Shaping a minibinder for a CBS-domain protein

How can a small helical protein grip a surface where oily side chains lie among charged ones? It must cover the oily patch while leaving the nearby charges with either water or suitable partners. The target here is a predicted transcriptional regulator with C-terminal CBS domains from Chthonomonas calidirosea, possibly just one domain of it. All structures and effects below are computed by a structural model and, though plausible, have not been verified by measurement.

Target: MYVRELIRTHIPTASPEMSLQEVLDIMDIHQLVLVPIVRHDGTLLGTFGEENIERLLKEPSDTSAQQNDIALLINRDIPVLKEESSVEEAIGYVQRHGCHRLVVVDDKGKVVGLVSIVDIYRAKLGEKNARE

Starting binder: SSSRRSLSRRVLRTIFRIIVRVIMRTGNRNEALREKAYRAVEMLLRGEDPREIAEALLEVLESLLEELKDERGSEDYQEVRRARQRLREELAQ

The two are predicted to dock like this:
Amino acid sequence: MYVRELIRTHIPTASPEMSLQEVLDIMDIHQLVLVPIVRHDGTLLGTFGEENIERLLKEPSDTSAQQNDIALLINRDIPVLKEESSVEEAIGYVQRHGCHRLVVVDDKGKVVGLVSIVDIYRAKLGEKNARE
Amino acid sequence: SSSRRSLSRRVLRTIFRIIVRVIMRTGNRNEALREKAYRAVEMLLRGEDPREIAEALLEVLESLLEELKDERGSEDYQEVRRARQRLREELAQ
């Protein structure tokens, strides 16, 4: 089974030039826990989510100088899937990184969507039952 | 007790994001307050009980209002005050 069968597409994204306020608004309006951060051509730079917010709250006050531009606050070293990635590859990333959502990109590195750990495991359970 | 709507994770996240905006905009350096705030986000991340998350958020809102007491006319103060009122109403119903 391939990841493309589980992708949530047409998800909101943000740009690195956005302020923290603008990104928080996107997350609130769309009820997102994670937002892909993309260049103008749609290529993935990283993510911003509730784990970034936790880190912001733990950091010393000198992080306040960065609050108008999220580029220094985003997670850049993230696991990324392709549409043709296997569900087994996705499970491997979940196990190694403890992530609950994974970004999916195309061959040009442009964001296609997200997959969730719940949907990955639900698909594996359904696949096992169909074989039996 | 509270209704499913009044303690939805959506409302709690909205209120939490107000807290984060105010903390960052004011450059808040109160260590105890910031600790209460990041503990509330940890509870959200772990999927803990919405009522417990709401009570944690109320403590942060009360602390923010105390820190902003000399700025009662500010938009930050008013936003936090409205968030506290909203959360109190949700917990009471």

The binder's first two helices face the target's Leu20, Leu24, Ile53, Leu56 and Leu57, a patch bordered by Asp25, Asp28, Glu50, Glu51, Glu54 and Lys58. Mutations are always in the binder, and each mutant is compared with its parent, the best design so far.

1. The binder's Tyr38, in helix 2, rests against the target's Leu57 and Lys58. Does alanine in place of Tyr38 damage the interface? Prediction: no, it likely benefits binding, and this mutant becomes the parent. Alanine reaches both of the same residues, which suggests that the ring is needless bulk where the helices come close.

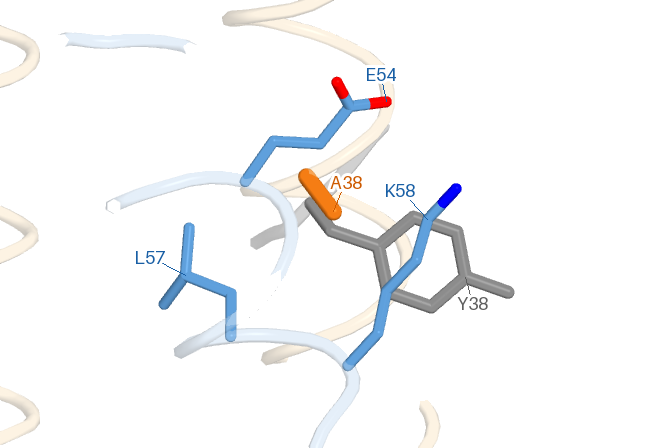
Alanine in place of Tyr38 near the target's Leu57 and Lys58, with the old side chain gray, the new one orange and target residues blue. In every panel, a dashed line is a polar contact in that particular model; the text goes by what most predictions agree on, which may be fewer bonds.

2. Arg17, in helix 1, touches the target's Met27 and Asp28, hydrogen-bonds to its Leu32 backbone and forms a salt bridge with its Glu50. True or false: histidine in place of Arg17 weakens binding. Prediction: false, binding barely shifts, and the parent stays. Histidine keeps the Met27 contact and hydrogen-bonds to Glu50, while the binder's Arg25 gains a bond to the target's Gln21. These may offset the losses.

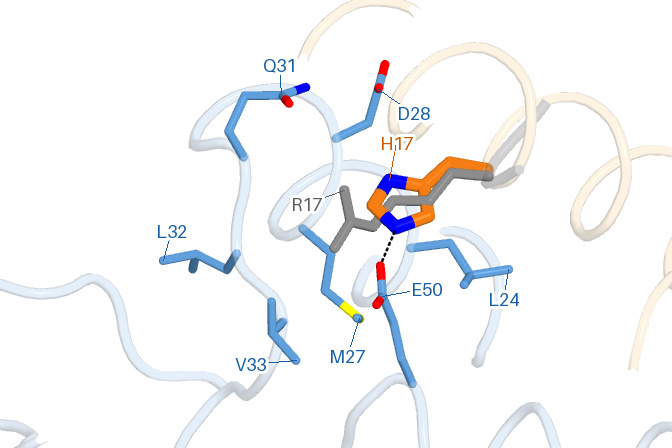
Histidine in place of Arg17, with the target's Met27, Asp28, Leu32 and Glu50.

3. Met24 lies on the target's Leu20 and Leu56, Arg25 grazes its Gln21, Ala37 meets its Leu57, and Ala38 its Leu57 and Lys58. True or false: alanine, glutamine, isoleucine and leucine in their respective places would outperform the parent. Prediction: false, the mutant would fall far short. The model cannot place it reliably on the target. Lost packing at 24 and crowding at 37 and 38 are plausible causes, but cannot be separated.

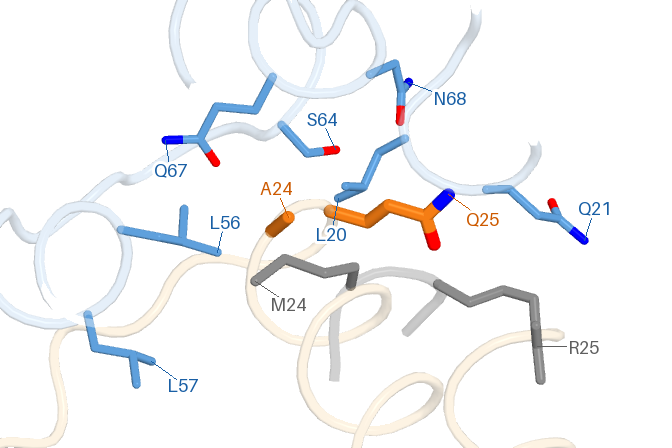
Alanine in place of Met24 and glutamine in place of Arg25, near the target's Leu20, Gln21 and Leu56.

4. Loop residue Arg29 brushes the target's Ser64, Glu31 has no lasting partner, Arg34 hydrogen-bonds to the target's Leu56 and Leu57 backbone, and Ala37 touches that Leu57. Should a mutant with tyrosine, glutamine, glutamate and phenylalanine in their respective places count as gaining binding? Prediction: no, it loses a great deal. The binder docks differently, with Glu34 pairing with the target's Arg8 and Arg101, and Phe37 on its Val118. Glutamate cannot donate hydrogen bonds to backbone carbonyls, which may help undo the original arrangement.

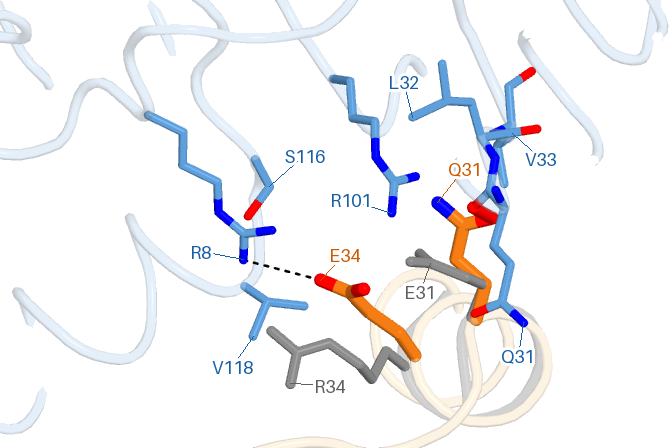
Glutamate in place of Arg34 and glutamine in place of Glu31, parent overlaid on mutant, with the target's Arg8, Gln31, Val33 and Arg101.

5. Arg13, in helix 1, lies against the target's Val33 and pairs with its Glu50, while Arg29 skims its Ser64. Would tyrosine in place of Arg13, with lysine in place of Arg29, be worth keeping? Prediction: no, binding declines. Tyrosine touches both of the old partners, and Lys29 bonds to the target's Ser61 backbone. The missing salt bridge is a reasonable suspect, since a neutral ring cannot balance glutamate's charge.

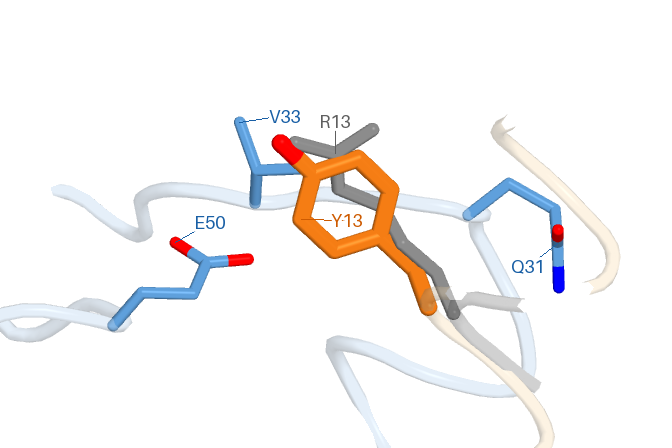
Tyrosine in place of Arg13, beside the target's Val33 and Glu50.

6. Met24 covers the target's Leu20 and Leu56. Leu45, in helix 2, lies on the target's Glu50 and Glu51 and makes a backbone hydrogen bond to its His100. Do valine in place of Met24 and lysine in place of Leu45 harm the interface? Prediction: no, binding likely benefits, and both are carried forward. Valine touches the target's Leu20 and Gln67, lysine forms a salt bridge with its Glu54, and the binder's Arg21 gains a bond to its Gln21. A positive charge should suit an acidic cluster better than leucine does, though either mutation could be responsible.

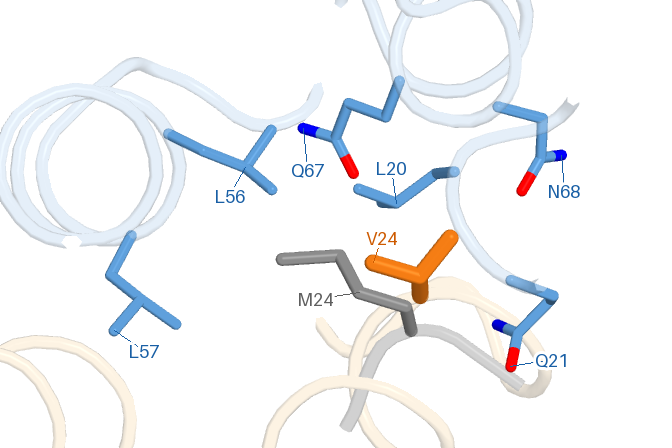
Valine in place of Met24, among the target's Leu20, Leu56 and Gln67.

7. Arg13 pairs with the target's Glu50 and touches its Val33, and Arg25 just reaches its Gln21. True or false: tyrosine in place of Arg13, with glutamate in place of Arg25, makes a weaker binder. Prediction: true, it becomes weaker. Tyrosine offers Glu50 only a hydrogen bond, Glu25 finds no partner, and the binder's Arg21 and Arg34 lose contacts. Both mutants with Tyr13 fare worse, suggesting that the arginine matters, although neither changes it alone.

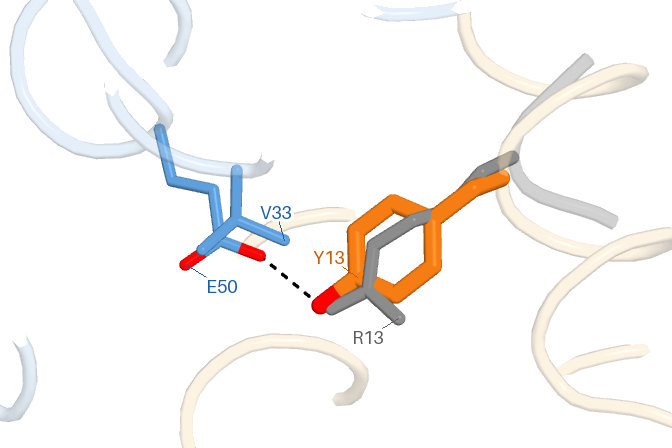
Tyrosine in place of Arg13, with the target's Val33 and Glu50.

8. Arg13 pairs with the target's Glu50, Phe16 covers its Ile53 and Leu57, Ala38 meets its Leu57 and Lys58, and the binder's Asn28 is free in a loop. True or false: glutamate in place of both Arg13 and Ala38, tyrosine in place of Phe16 and aspartate in place of Asn28 would beat the parent. Prediction: false, the mutant would do far worse. No dependable complex emerges, probably in part because added negative charge repels an already acidic site.

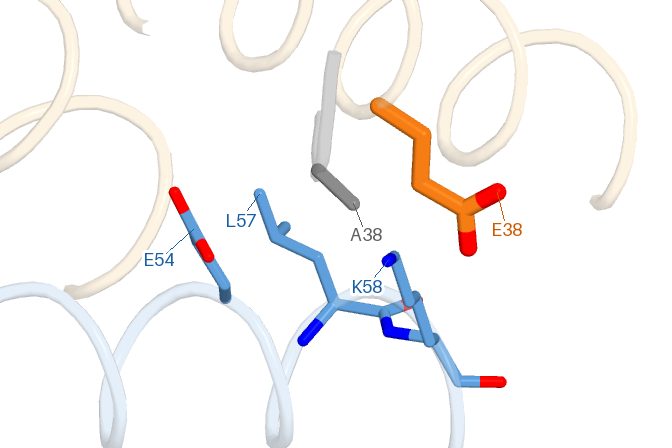
Glutamate in place of Ala38, near the target's Glu54, Leu57 and Lys58.

9. Ala38 sits against the target's Leu57 and Lys58. Is lysine in place of Ala38 a gain-of-binding mutation? Prediction: no, it loses binding. Lysine touches the same residues but makes no salt bridge with the nearby Glu54, and the binder's Arg17 loses one with the target's Asp28. As with tyrosine, size may be the problem, perhaps compounded by repulsion from Lys58.

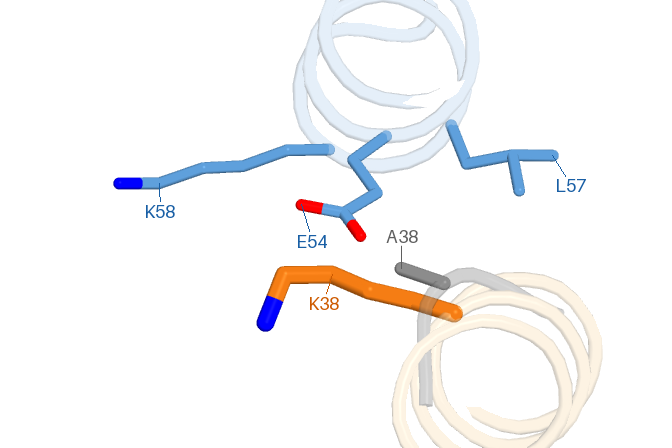
Lysine in place of Ala38, with the target's Glu54, Leu57 and Lys58.

10. Val20, in helix 1, touches the target's Ile53, and Ala38 its Leu57 and Lys58. Would isoleucine in place of Val20 and leucine in place of Ala38 be worth adopting? Prediction: no, binding falls off. Isoleucine adds contact with the target's Leu24 and Leu57, and leucine with its Glu54, but the binder's Phe16, Arg17 and Arg21 each give up an interaction. The extra bulk may wedge the surfaces apart.

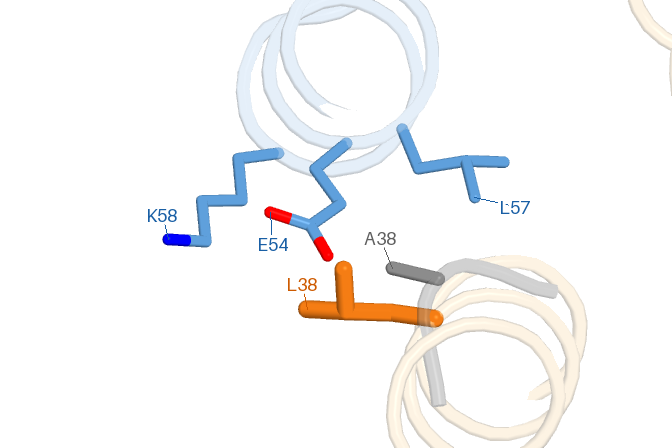
Leucine in place of Ala38, beside the target's Glu54, Leu57 and Lys58.

11. Phe16 and Val20 lie on the target's Ile53, Phe16 also reaches its Leu57, and Arg29 grazes its Ser61 and Asp62. Is the interface damaged by arginine in place of Phe16, alanine in place of Val20, valine in place of Ile23 and isoleucine in place of Arg29? Prediction: yes, binding likely suffers severely. The model settles on no trustworthy arrangement. Adding a charge over the oily patch while trimming its neighbors plausibly spoils the hydrophobic core.

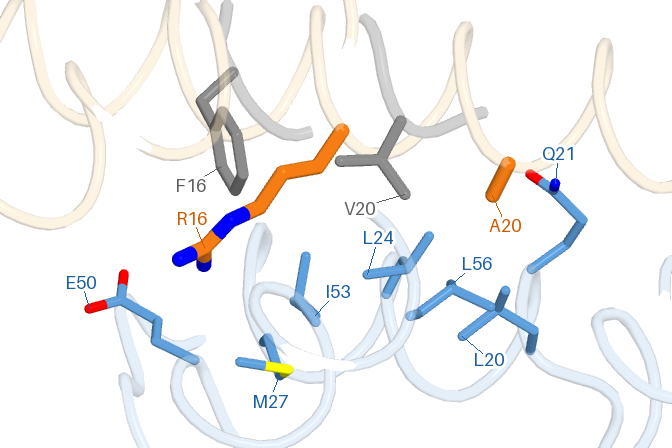
Arginine in place of Phe16 and alanine in place of Val20, overlaid on the parent complex near the target's Leu24, Met27 and Ile53.

12. Arg21, in helix 1, bonds to the target's Gln21, touches its Leu24 and pairs with its Asp25, while Val24 meets its Leu20 and Gln67. True or false: histidine in place of Arg21, with glutamine in place of Val24, weakens binding. Prediction: true, it weakens. Histidine reduces the Asp25 salt bridge to a hydrogen bond, and glutamine lays a polar side chain against the target's Leu20 and Leu56. Either could be costly.

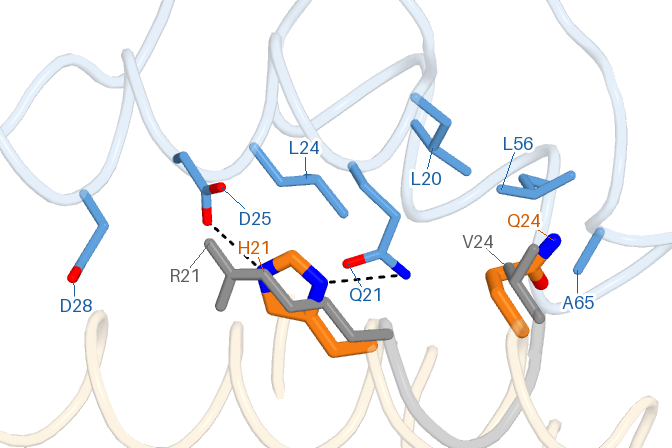
Glutamine in place of Val24 and histidine in place of Arg21, with the target's Leu20, Gln21, Asp25 and Leu56.

13. Arg46, in helix 2, makes no persistent contact with the target. True or false: lysine in place of Arg46 would outperform the parent. Prediction: false, the two would about tie, so the parent stays. Lysine keeps the charge and likewise touches nothing. The binder's Arg21 loses its bond to the target's Gln21, apparently at little cost.

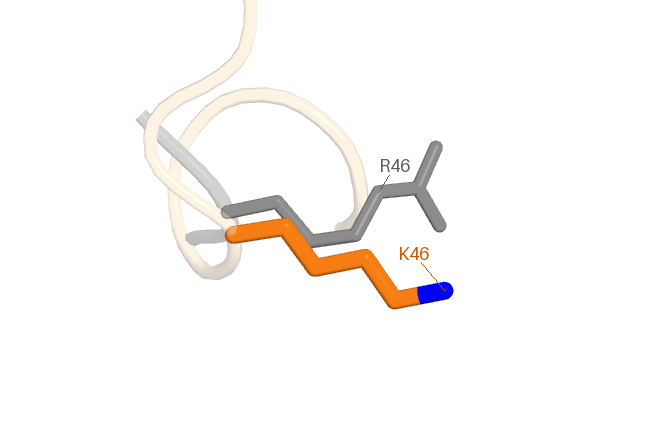
Lysine in place of Arg46, with no target residue near enough to draw.

14. Arg10 leans on the target's Gln31, Phe16 covers its Ile53 and Leu57, Glu35 has no regular partner, and Glu42 sits near its like-charged Glu54. Should asparagine, isoleucine, glutamine and serine in their respective places be considered a gain in binding? Prediction: yes, the mutant gains binding and becomes the parent. Asn10 hydrogen-bonds to the target's Gln31 and Gln35 to its Lys58 backbone. Ile16 only skims the target's Ile53, and the binder's Val20 shifts to Leu57. Ser42 removes the clash of charges. The new bonds and reduced repulsion probably help, but no single mutation can claim the credit.

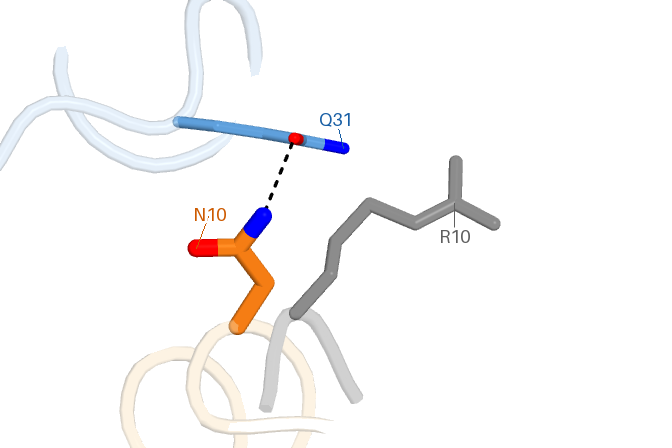
Asparagine in place of Arg10, beside the target's Gln31.

15. Neither Ala32, in helix 2, nor Glu90, in helix 4, keeps contact with the target. Would threonine in place of Ala32 and alanine in place of Glu90 be worth keeping? Prediction: not especially, as binding barely changes, and the parent is retained. Both new residues also stay clear of the target, which likely explains the indifference.

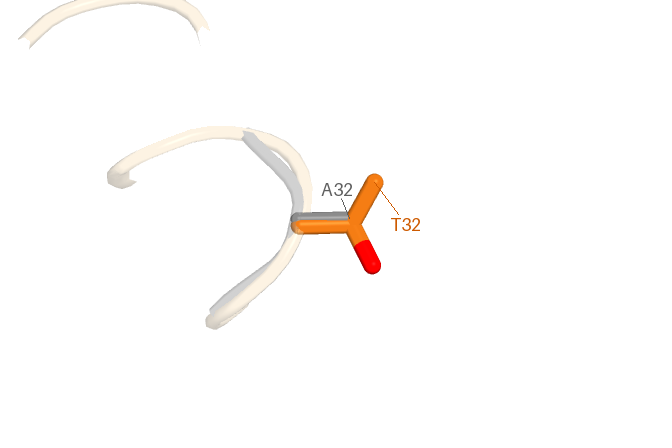
Threonine in place of Ala32, with no target residue close enough to show.

16. Val41, in helix 2, rests on the target's Glu50 and Glu54. Does arginine in place of Val41 hurt the interface? Prediction: yes, binding likely suffers. Arginine forms salt bridges with both glutamates and reaches the target's Ile53 and Leu57, but the binder's Arg13 loses its bridge to Glu50 and Arg21 leaves the target's Leu24. The newcomer may be competing for an acid that already has a partner, while crowding the center.

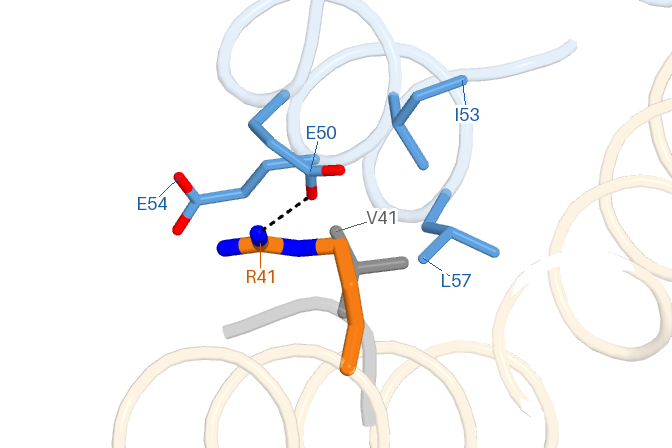
Arginine in place of Val41, among the target's Glu50, Ile53, Glu54 and Leu57.

17. Asn10 bonds to the target's Gln31, Arg17 to its Asp28 and Leu32 backbone, and Arg29 to its Asp62 backbone, while Leu44 brushes its Glu50. True or false: aspartate in place of Asn10, glutamate in place of Arg17 and phenylalanine in place of both Arg29 and Leu44 make a weaker binder. Prediction: true, a much weaker one. All those bonds vanish, though Phe44 settles against Glu50. Glu17 now faces the target's Asp28, a likely repulsion that the tolerated histidine avoids.

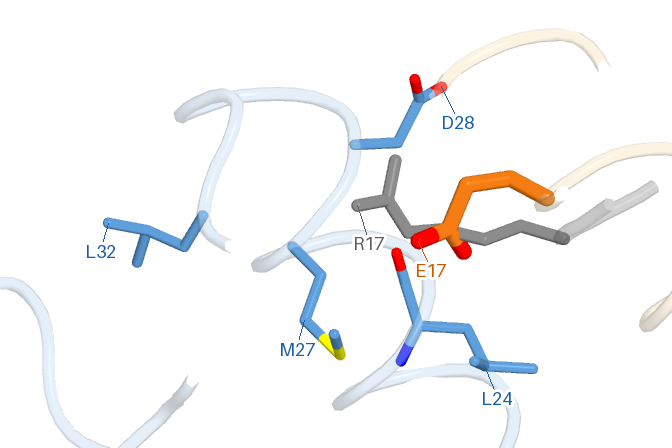
Glutamate in place of Arg17, near the target's Leu24, Met27, Asp28 and Leu32.

18. Arg25 hydrogen-bonds to the target's Gln21, and Lys45 pairs with its Glu51 and Glu54. True or false: proline in place of Arg25, with phenylalanine in place of Lys45, would surpass the parent. Prediction: false, it would lag far behind. Proline just grazes the target's Gln67 and may distort helix 1. Phenylalanine lies on Glu51 without balancing its charge. Their separate costs are unknown.

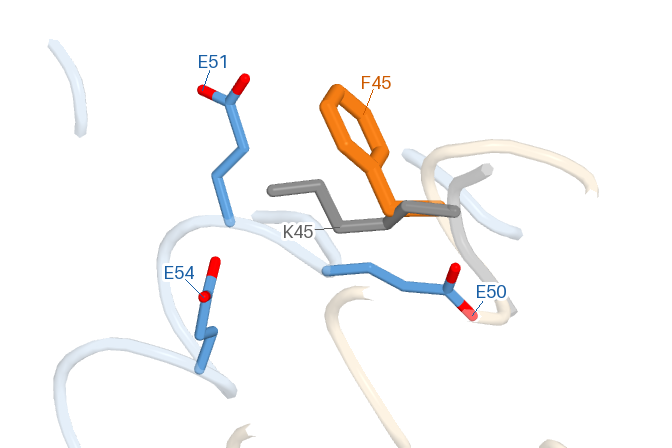
Phenylalanine in place of Lys45, with the target's Glu50, Glu51 and Glu54.

19. Arg34 bonds to the target's Leu56 and Leu57 backbone and touches its Pro60, while Ala38 meets its Lys58. Should leucine in place of both be considered a gain in binding? Prediction: no, the mutant loses binding. Leu34 keeps only the Pro60 contact, and Leu38 spreads over the target's Glu54, Leu57 and Lys58. The added packing seems a poor exchange for hydrogen bonds at the end of the target's helix.

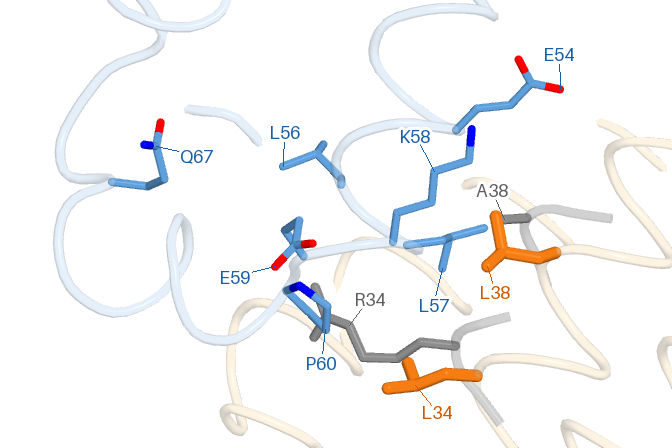
Leucine in place of Arg34 and Ala38, near the target's Leu56, Leu57, Lys58 and Pro60.

The best design is mutant 14, which carries Asn10, Ile16, Val24, Gln35, Ala38, Ser42 and Lys45. It is predicted to bind far better than the starting binder, and its interface is modelled with confidence.

Final binder: SSSRRSLSRNVLRTIIRIIVRVIVRTGNRNEALRQKAARAVSMLKRGEDPREIAEALLEVLESLLEELKDERGSEDYQEVRRARQRLREELAQ

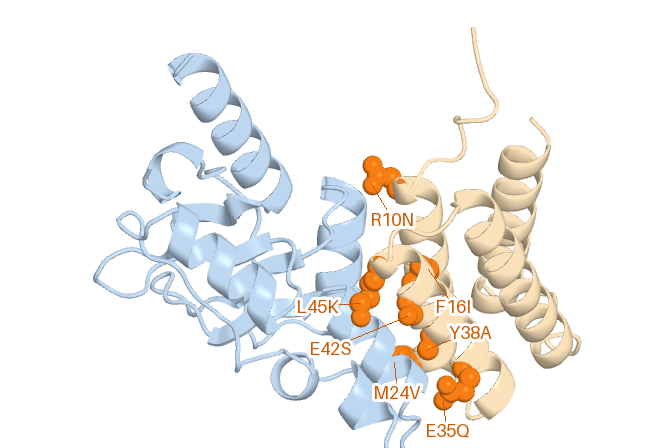
The final complex, with the target pale blue, the binder pale orange and side chains that differ from the start as orange spheres.

The predictions favor a compact nonpolar center: the binder's Val20, Val24 and Ala37 over the target's Leu20, Leu24 and Leu57, flanked by the binder's Val41 and Ala38. Position 38 gives the clearest lesson, since alanine beats both tyrosine and lysine in single mutations.

Around that center they favor positive side chains, with Arg13 facing the target's Glu50, Arg17 and Arg21 its Asp28 and Asp25, and Lys45 its Glu51 and Glu54. Histidine also serves at 17. Hydrogen-bond donors complete the rim: Arg29, Arg34 and Gln35 reach the target's backbone, and Asn10 and Arg25 its Gln31 and Gln21. Much of this rests on mutations made in groups.

The predictions argue against acids facing the target's acids, bulk at 38, arginine at 41, polar side chains over the oily patch and proline within helix 1. Added contacts offer no assurance of better predicted binding when they displace existing ones.